Biochemist: The target is phosphoribosylglycinamide formyltransferase from an Alphaproteobacteria bacterium.

Target sequence: MPDNRKARVAVLISGNGSNLQALIDAAANPDYPATIELVISNKDDIYGLTRAQQAGISQHVIELKHYQSREECDEAMHEALIEFNIDYVVLAGFMRLLTPQFVNKWEGKMINIHPSLLPSFKGSHAVHDALRYGVKVTGCTVHFVTSEMDSGPIIIQSTVPVYNQDDEARLLDRIHEAEYTSLPLALQLLTSGRLSIHDRRVHINTL

Starting minibinder sequence: MEENKERIERLKKNIEEVEEAKERLREIFKEVAKEAEESEGEVNKELKKILKKISKILQVMFEILFRLRKRLREAEEKL

Modelled complex:
């Protein structure tokens, strides 16, 4: 990133926004190399928007139903990102499938957090699927977004144990705790210029 | 042709006016957010309600601009 200027980050959400809050909390530290400048939601009246308002962060609701196509909706999101001079995009519980056109415009600048140890349990039911399969270890993955779902180069993975008495709610809570550390760290590394991508491998460079 | 040029000029003017109003309102949002950060109790609660209302208005302005810019692009393509 340029000298003496923090990276400008937008966070895309679809719900409670607990990972958004983790990023807000991390960015409150003056030494954190990013500022959260915009929150975009694809749904109105979700708690994640309340979190943004309470933190004084600008927000836009951009719902698919108000546009003629997914492509038009994604163009509106892109226009919002450009208006706010956004450098990096974080998907944090964003549940709508993005168009390849949008993903290509933000290639290398967009990251996602997924509640499994990718490549295992891709998709929107990762925690349920992990528990049903009977894994003893799961976790979360922060990765770059490409046009193929849940398949981009991996920045950080954090493991979480699965216990005999777990139900989906308990396991999700444990994964969330790991996510609250992993996502702000991944964003910190990205915005500090500490990541380099070599084919599918992400190297974390020393300062 | 002349009708379309007149429409393009009106669209450009309307876009500029909405953009200007939105920029001013966004500045007000930032000032209210700063005041809310420094406040407590009932004042904090009232300022947060105001932030929510400002956010809704900014949302409407964003949607209006998106639609006006689309209409402008369509009108320019017919020239």
């Amino acid at each position: 990133m340029p000298d003496n200027r923090k990276a400008r980050v937008a966070v895309l959400i679809s719900g409670n926004g607990s990972n958004l809050q983790a990023l807000i909390d991390a960015a409150a530290n003056p030494d954190y190399p990013a500022t959260i400048e915009l929150v975009i939601s694809n749904k109105d009246d979700i708690y994640g928007l309340t979190r943004a308002q309470q933190a004084g962060i600008s927000q836009h609701v951009i719902e698919l139903k108000h546009y003629q196509s997914r492509e038009e909706c994604d163009e509106a999101m892109h226009e919002a990102l450009i208006e706010f001079n956004i450098d990096y995009v974080v998907l944090a519980g964003f549940m709508r499938l993005l168009t390849p056109q949008f993903v290509n415009k933000w290639e290398g600048k967009m990251i996602n957090i997924h509640p499994s140890l990718l490549p295992s349990f891709k998709g929107s039911h990762a925690v349920h699927d992990a528990l049903r399969y009977g894994v003893k270890v799961t976790g979360c993955t922060v990765h770059f977004v490409t046009s193929e779902m849940d398949s981009g180069p991996i920045i950080i993975q954090s493991t979480v144990p699965v216990y005999n008495q777990d139900d989906e709610a308990r396991l999700l809570d444990r994964i969330h705790e790991a996510e609250y550390t992993s996502l702000p760290l991944a964003l910190q590394l990205l915005t500090s210029g500490r990541l380099s991508i070599h084919d599918r491998r992400v190297h974390i460079n020393t300062l | 042709m002349e009708e379309n040029k007149e429409r393009i000029e009106r669209l450009k003017k309307n876009i500029e006016e909405v953009e200007e109003a939105k920029e001013r309102l966004r500045e007000i949002f930032k000032e209210v957010a700063k005041e809310a950060e420094e406040s407590e109790g009932e004042v904090n609660k009232e300022l947060k309600k105001i932030l929510k209302k400002i956010s809704k208005i900014l949302q409407v302005m964003f949607e209006i601009l998106f639609r006006l810019r689309k209409r402008l692009r369509e009108a320019e393509e017919k020239l």

Structural biologist: All the structures and outcomes here are computed, not measured in an experiment.

Biochemist: What does the first round's mutation, F66V on the binder's second helix, do?

Structural biologist: It is expected to help, and joins the working design. The phenylalanine lies against target Y67, E72, E75, A76 and E79, while valine touches only Y67 and A76. Binder R69 gains a salt bridge to target E79, and binder K22 a hydrogen bond to target H60, though a few other contacts go. A large nonpolar ring may sit poorly among three glutamates.

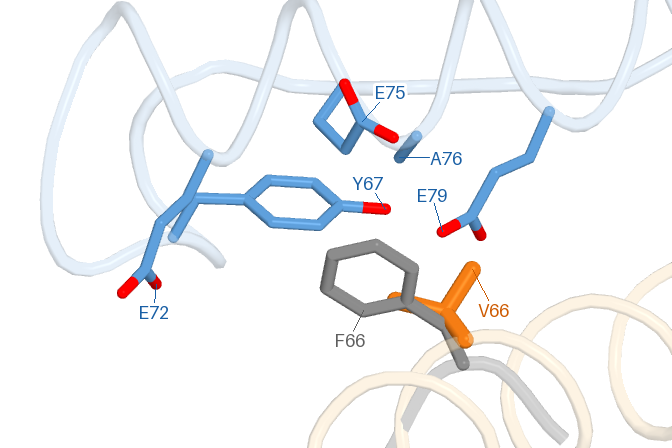
Binder F66V beside target Y67, E72, E75, A76 and E79, with the old side chain gray, the new one orange and target residues blue. Here and below, any dashes link polar atoms that lie close in one sampled model; the discussion ignores those that don't recur across predictions.

Biochemist: What about K52H+V66T?

Structural biologist: Predicted affinity falls sharply, so we keep the working design. Binder K52 rests on target Q53, and V66 on target Y67 and A76, but the variant cannot be placed reliably. Threonine puts a hydroxyl into a nonpolar contact, although histidine could equally be responsible.

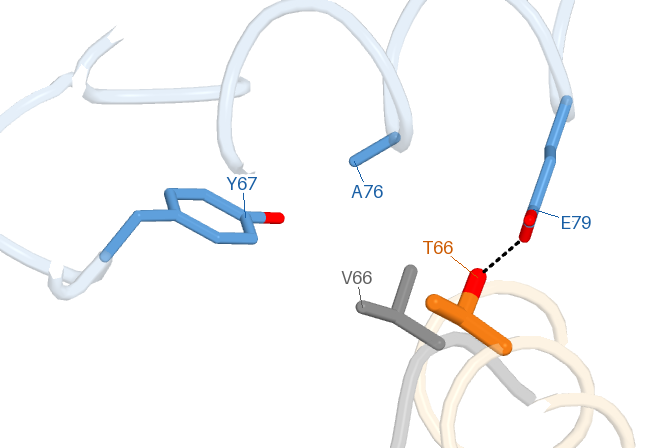
Binder V66T near target Y67, A76 and E79.

Biochemist: And R69F, also on the second helix?

Structural biologist: The modelled interface deteriorates badly, leaving the binding position uncertain. The arginine lies against target E79 and forms a salt bridge with it. Phenylalanine offers no charge, so it probably suits this acidic surface less well.

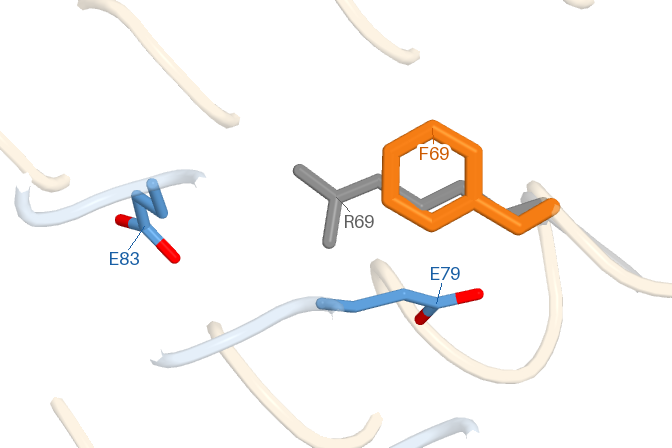
Binder R69F near target E79 and E83, with the variant laid onto the earlier design's pose.

Biochemist: Suppose the change is S55V+R69F?

Structural biologist: That is expected to hurt greatly, with no dependable model of the complex. Binder S55 only grazes target Q59. Since R69F alone already does comparable damage, we learn little about the valine.

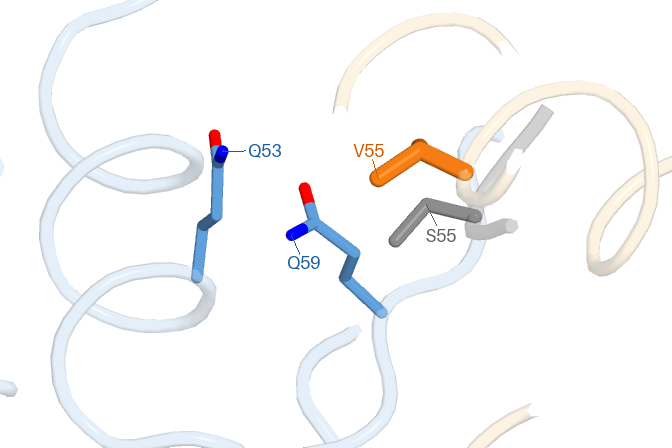
Binder S55V near target Q53 and Q59.

Biochemist: How does L51E+L58I+L65Y fare?

Structural biologist: Predicted affinity drops steeply, and the variant finds no convincing placement. Binder L51 brushes target Q53, L58 brushes target H60, and L65 has no lasting target contact. Such light contacts don't explain the loss.

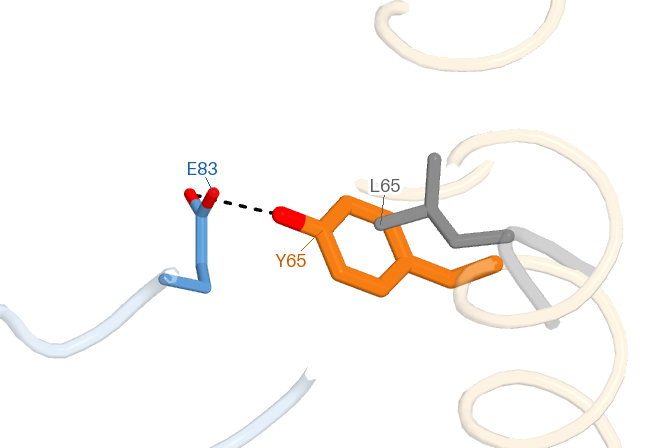
Binder L65Y near target E83.

Biochemist: Next is F29Y+L58F+F62N.

Structural biologist: The modelled interface deteriorates severely, and no trustworthy arrangement emerges. Binder F29, on the first helix, covers target loop residues G56 and I57. Binder F62 nestles among target H60, I62, A76 and A80, a largely nonpolar patch that small, polar asparagine would fill poorly. That is my suspect, but the tyrosine and the added bulk at 58 may contribute.

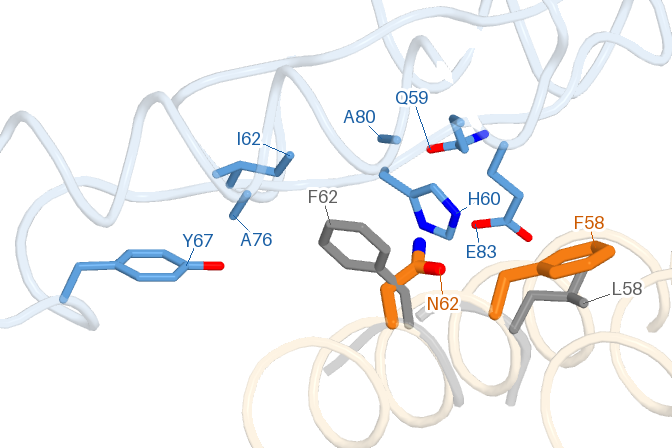
Binder F62N and L58F near target H60, I62, A76 and A80, with the variant laid onto the earlier design's pose.

Biochemist: What happens with F29E+Q59G?

Structural biologist: Predicted affinity falls a long way, and where this variant sits is unclear. Glutamate puts a charge where binder F29 meets target G56 and I57. Glycine removes the binder Q59 side chain, which hydrogen-bonds to target H60 and the backbone of target V61, and it also tends to loosen helices. Either mutation could be costly.

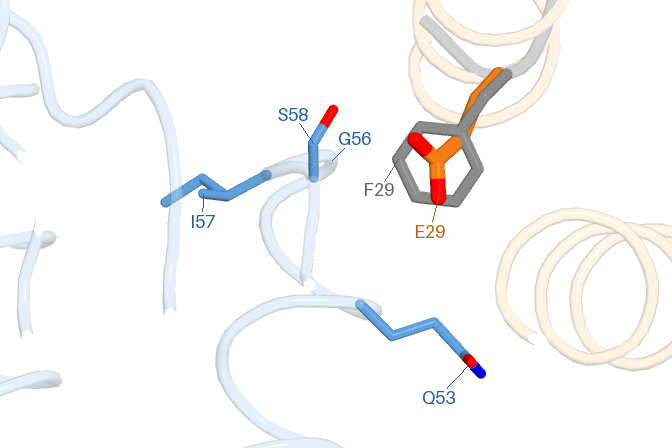
Binder F29E near target Q53, G56, I57 and S58, with the variant laid onto the earlier design's pose.

Biochemist: And two charge reversals, R26E+R73E?

Structural biologist: They are expected to hurt badly, and the docking becomes unreliable. Binder R26 leans on target F84, though near the like-charged target R8, and binder R73 pairs with target E79. A glutamate at 73 would probably repel that partner, but the two effects can't be separated.

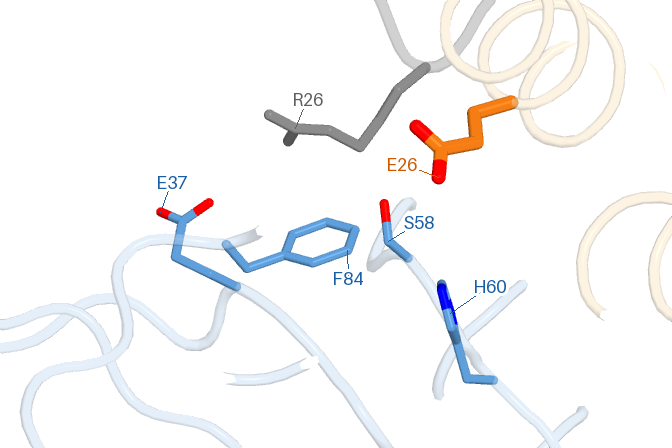
Binder R26E near target E37, S58, H60 and F84.

Biochemist: What does K48E+S55T+L58E give?

Structural biologist: The modelled interface improves, and all three mutations enter the working design. Where serine barely reaches target Q59, binder T55 packs against it and hydrogen-bonds to target Q53. Binder position 48 loses a backbone hydrogen bond to that same Q53, and 58 still just skims target H60. Binder R26 swaps target F84 for hydrogen bonds to target G56 and S58. Threonine's methyl and hydroxyl plausibly suit the two glutamines, though its share isn't isolated.

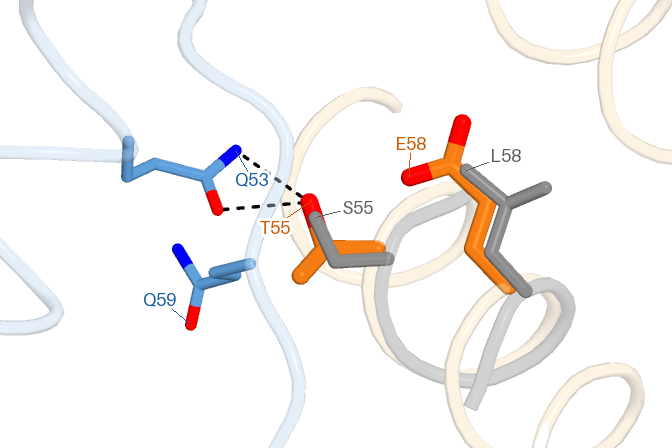
Binder S55T and L58E with target Q53 and Q59.

Biochemist: Then A21P+E35M+V43R?

Structural biologist: Predicted affinity is about the same, so these aren't adopted. None of the three positions holds a steady target contact before or after, though binder R26 shifts back toward target F84. Proline can disrupt a helix, but no net cost shows here.

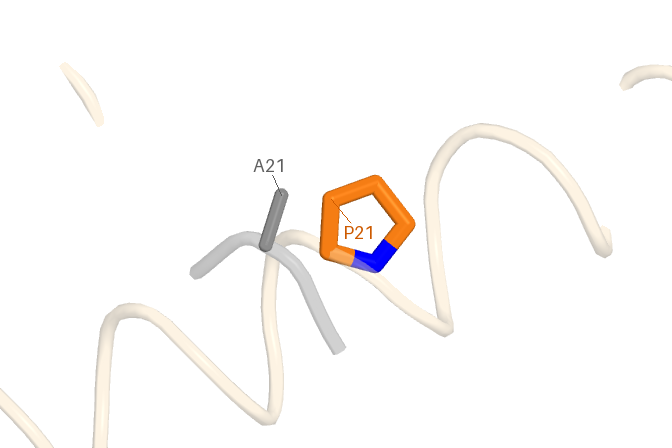
Binder A21P, with no target residue close enough to draw.

Biochemist: What about K22Q, on the first helix?

Structural biologist: It is expected to make little difference, and lysine stays. The lysine hydrogen-bonds to target H60 and forms a salt bridge with target E83. Glutamine instead hydrogen-bonds to target N29, with the binder docked differently, so this doesn't show that the lysine is dispensable in the original arrangement.

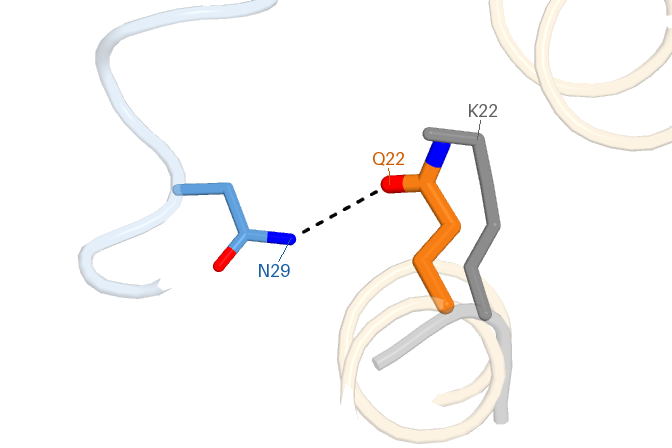
Binder K22Q near target N29, with the old binder laid onto the new pose.

Biochemist: How about E19D+R26K?

Structural biologist: The modelled interface deteriorates drastically, with no reliable pose. Both mutations preserve charge, but aspartate remains an acid at a position near target E83. Lysine may also fail to reproduce binder R26's hydrogen bonds to target S58 and the G56 backbone. Which matters more is unresolved.

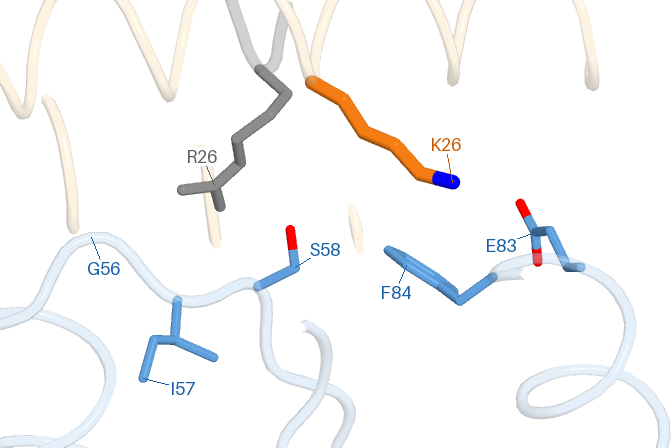
Binder R26K near target G56, I57, S58, E83 and F84.

Biochemist: And E19I+L65F?

Structural biologist: Predicted affinity plunges, and the binder's placement is in doubt. Binder E19 sits against target E83, and L65 just touches it. Removing the like charge ought to be welcome, so perhaps these bulky nonpolar groups suit that glutamate poorly, but the contacts don't settle it.

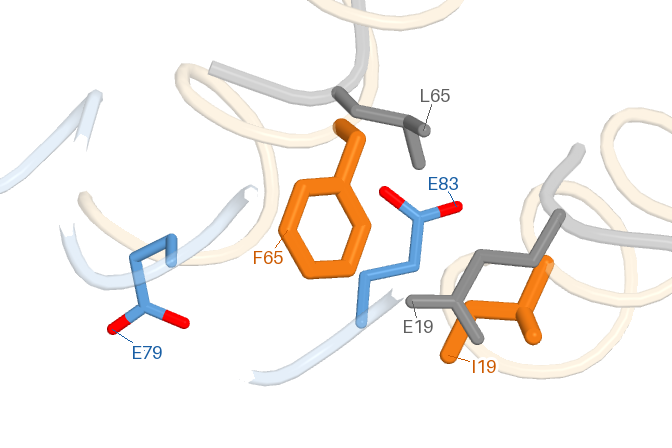
Binder L65F and E19I near target E79 and E83.

Biochemist: What comes of E19K+L51A?

Structural biologist: The pair is expected to help, and both are carried forward. Binder K19 makes no steady target contact, but the acid facing target E83 is gone. Binder A51 keeps leucine's backbone hydrogen bond to target Q53. Binder R26 trades its hydrogen bonds for packing on target F84, while binder K22 and F29 regain packing on target E83 and I57, respectively. Relieved repulsion may contribute, as may the smaller side chain at 51.

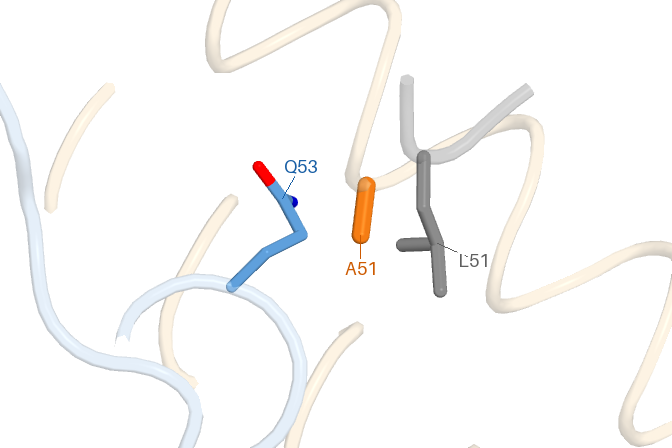
Binder L51A beside target Q53.

Biochemist: What does E46A do?

Structural biologist: The modelled interface is essentially unchanged, and we leave the mutation out. Neither side chain at this second-helix position engages the target steadily.

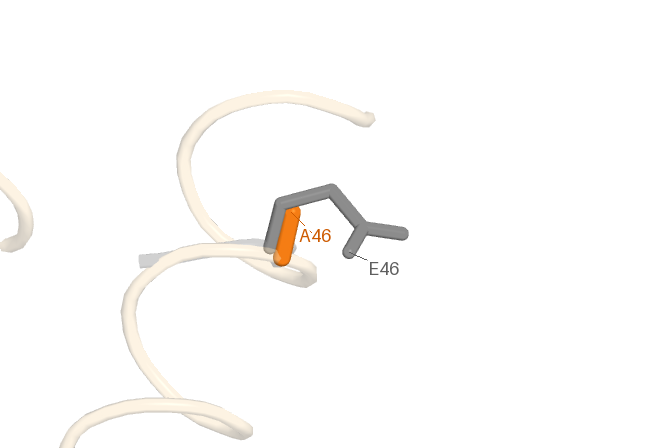
Binder E46A, with no target residue close enough to draw.

Biochemist: And R69F on the current working design?

Structural biologist: Predicted affinity falls, though less drastically than before, so arginine stays. Both side chains rest on target E79, and here the arginine has no salt bridge to lose. A positive charge near that acid may be useful even without a direct pairing.

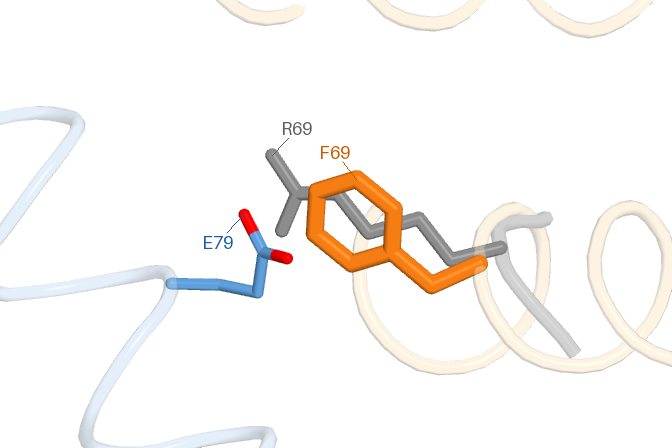
Binder R69F beside target E79.

Biochemist: What about E58D+F62R+V66Y?

Structural biologist: That is expected to hurt severely, and no credible complex is predicted. Binder E58 only skims target S58 and H60. Arginine brings a charge to binder F62's seat among target H60, I62, A76 and A80, while tyrosine restores a large ring where binder V66 lightly touches target Y67 and A76. Either could account for the loss.

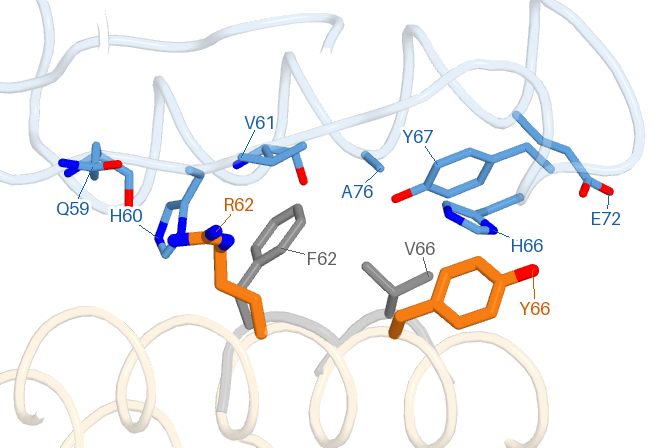
Binder F62R and V66Y near target H60, Y67, E72 and A76, with the variant laid onto the earlier design's pose.

Biochemist: And R7D?

Structural biologist: Predicted affinity holds roughly level, so the working design stands. This position, early in the first helix, makes no sustained target contact with either charge.

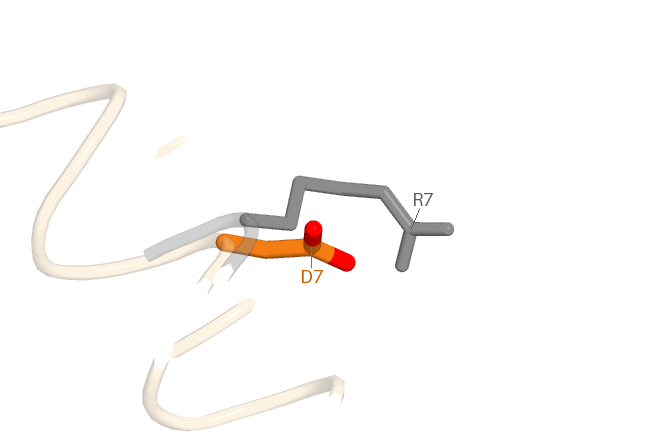
Binder R7D, with no target residue close enough to draw.

Biochemist: Which design is best overall?

Structural biologist: The one carrying E19K+K48E+L51A+S55T+L58E+F66V. Its predicted affinity is far above the starting design's, and its interface is modelled with confidence.

Final sequence: MEENKERIERLKKNIEEVKEAKERLREIFKEVAKEAEESEGEVNKELEKIAKKITKIEQVMFEILVRLRKRLREAEEKL

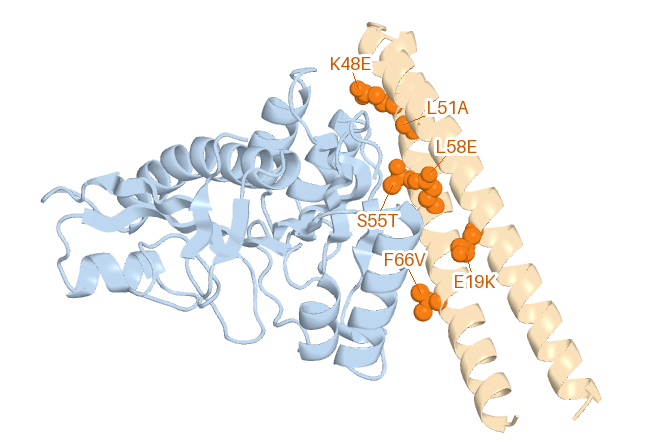
The whole final complex, with the target pale blue, the binder pale orange and side chains that differ from the start as orange spheres.

Biochemist: So what does this target want from a binder?

Structural biologist: The predictions favor aromatic rings at binder 62, on target H60, I62, A76 and A80, and at binder 29, on target G56 and I57. Between them, binder Q59 supplies hydrogen bonds to target H60 and V61, and binder T55 one to target Q53, which binder A51 and K52 also contact. These positions change only in combinations, so their individual preferences are inferred.

Positive side chains appear to suit the target's acids, with binder K22 at target E83, K30 at target E37 and R69 at target E79. Binder R26 adds packing on target F84. The clearest single-mutation lessons are valine over phenylalanine at binder 66, and arginine over phenylalanine at 69. More tentatively, the predictions argue against polar or charged replacements for the two rings, and against acids or bulky nonpolar groups facing target E79 and E83.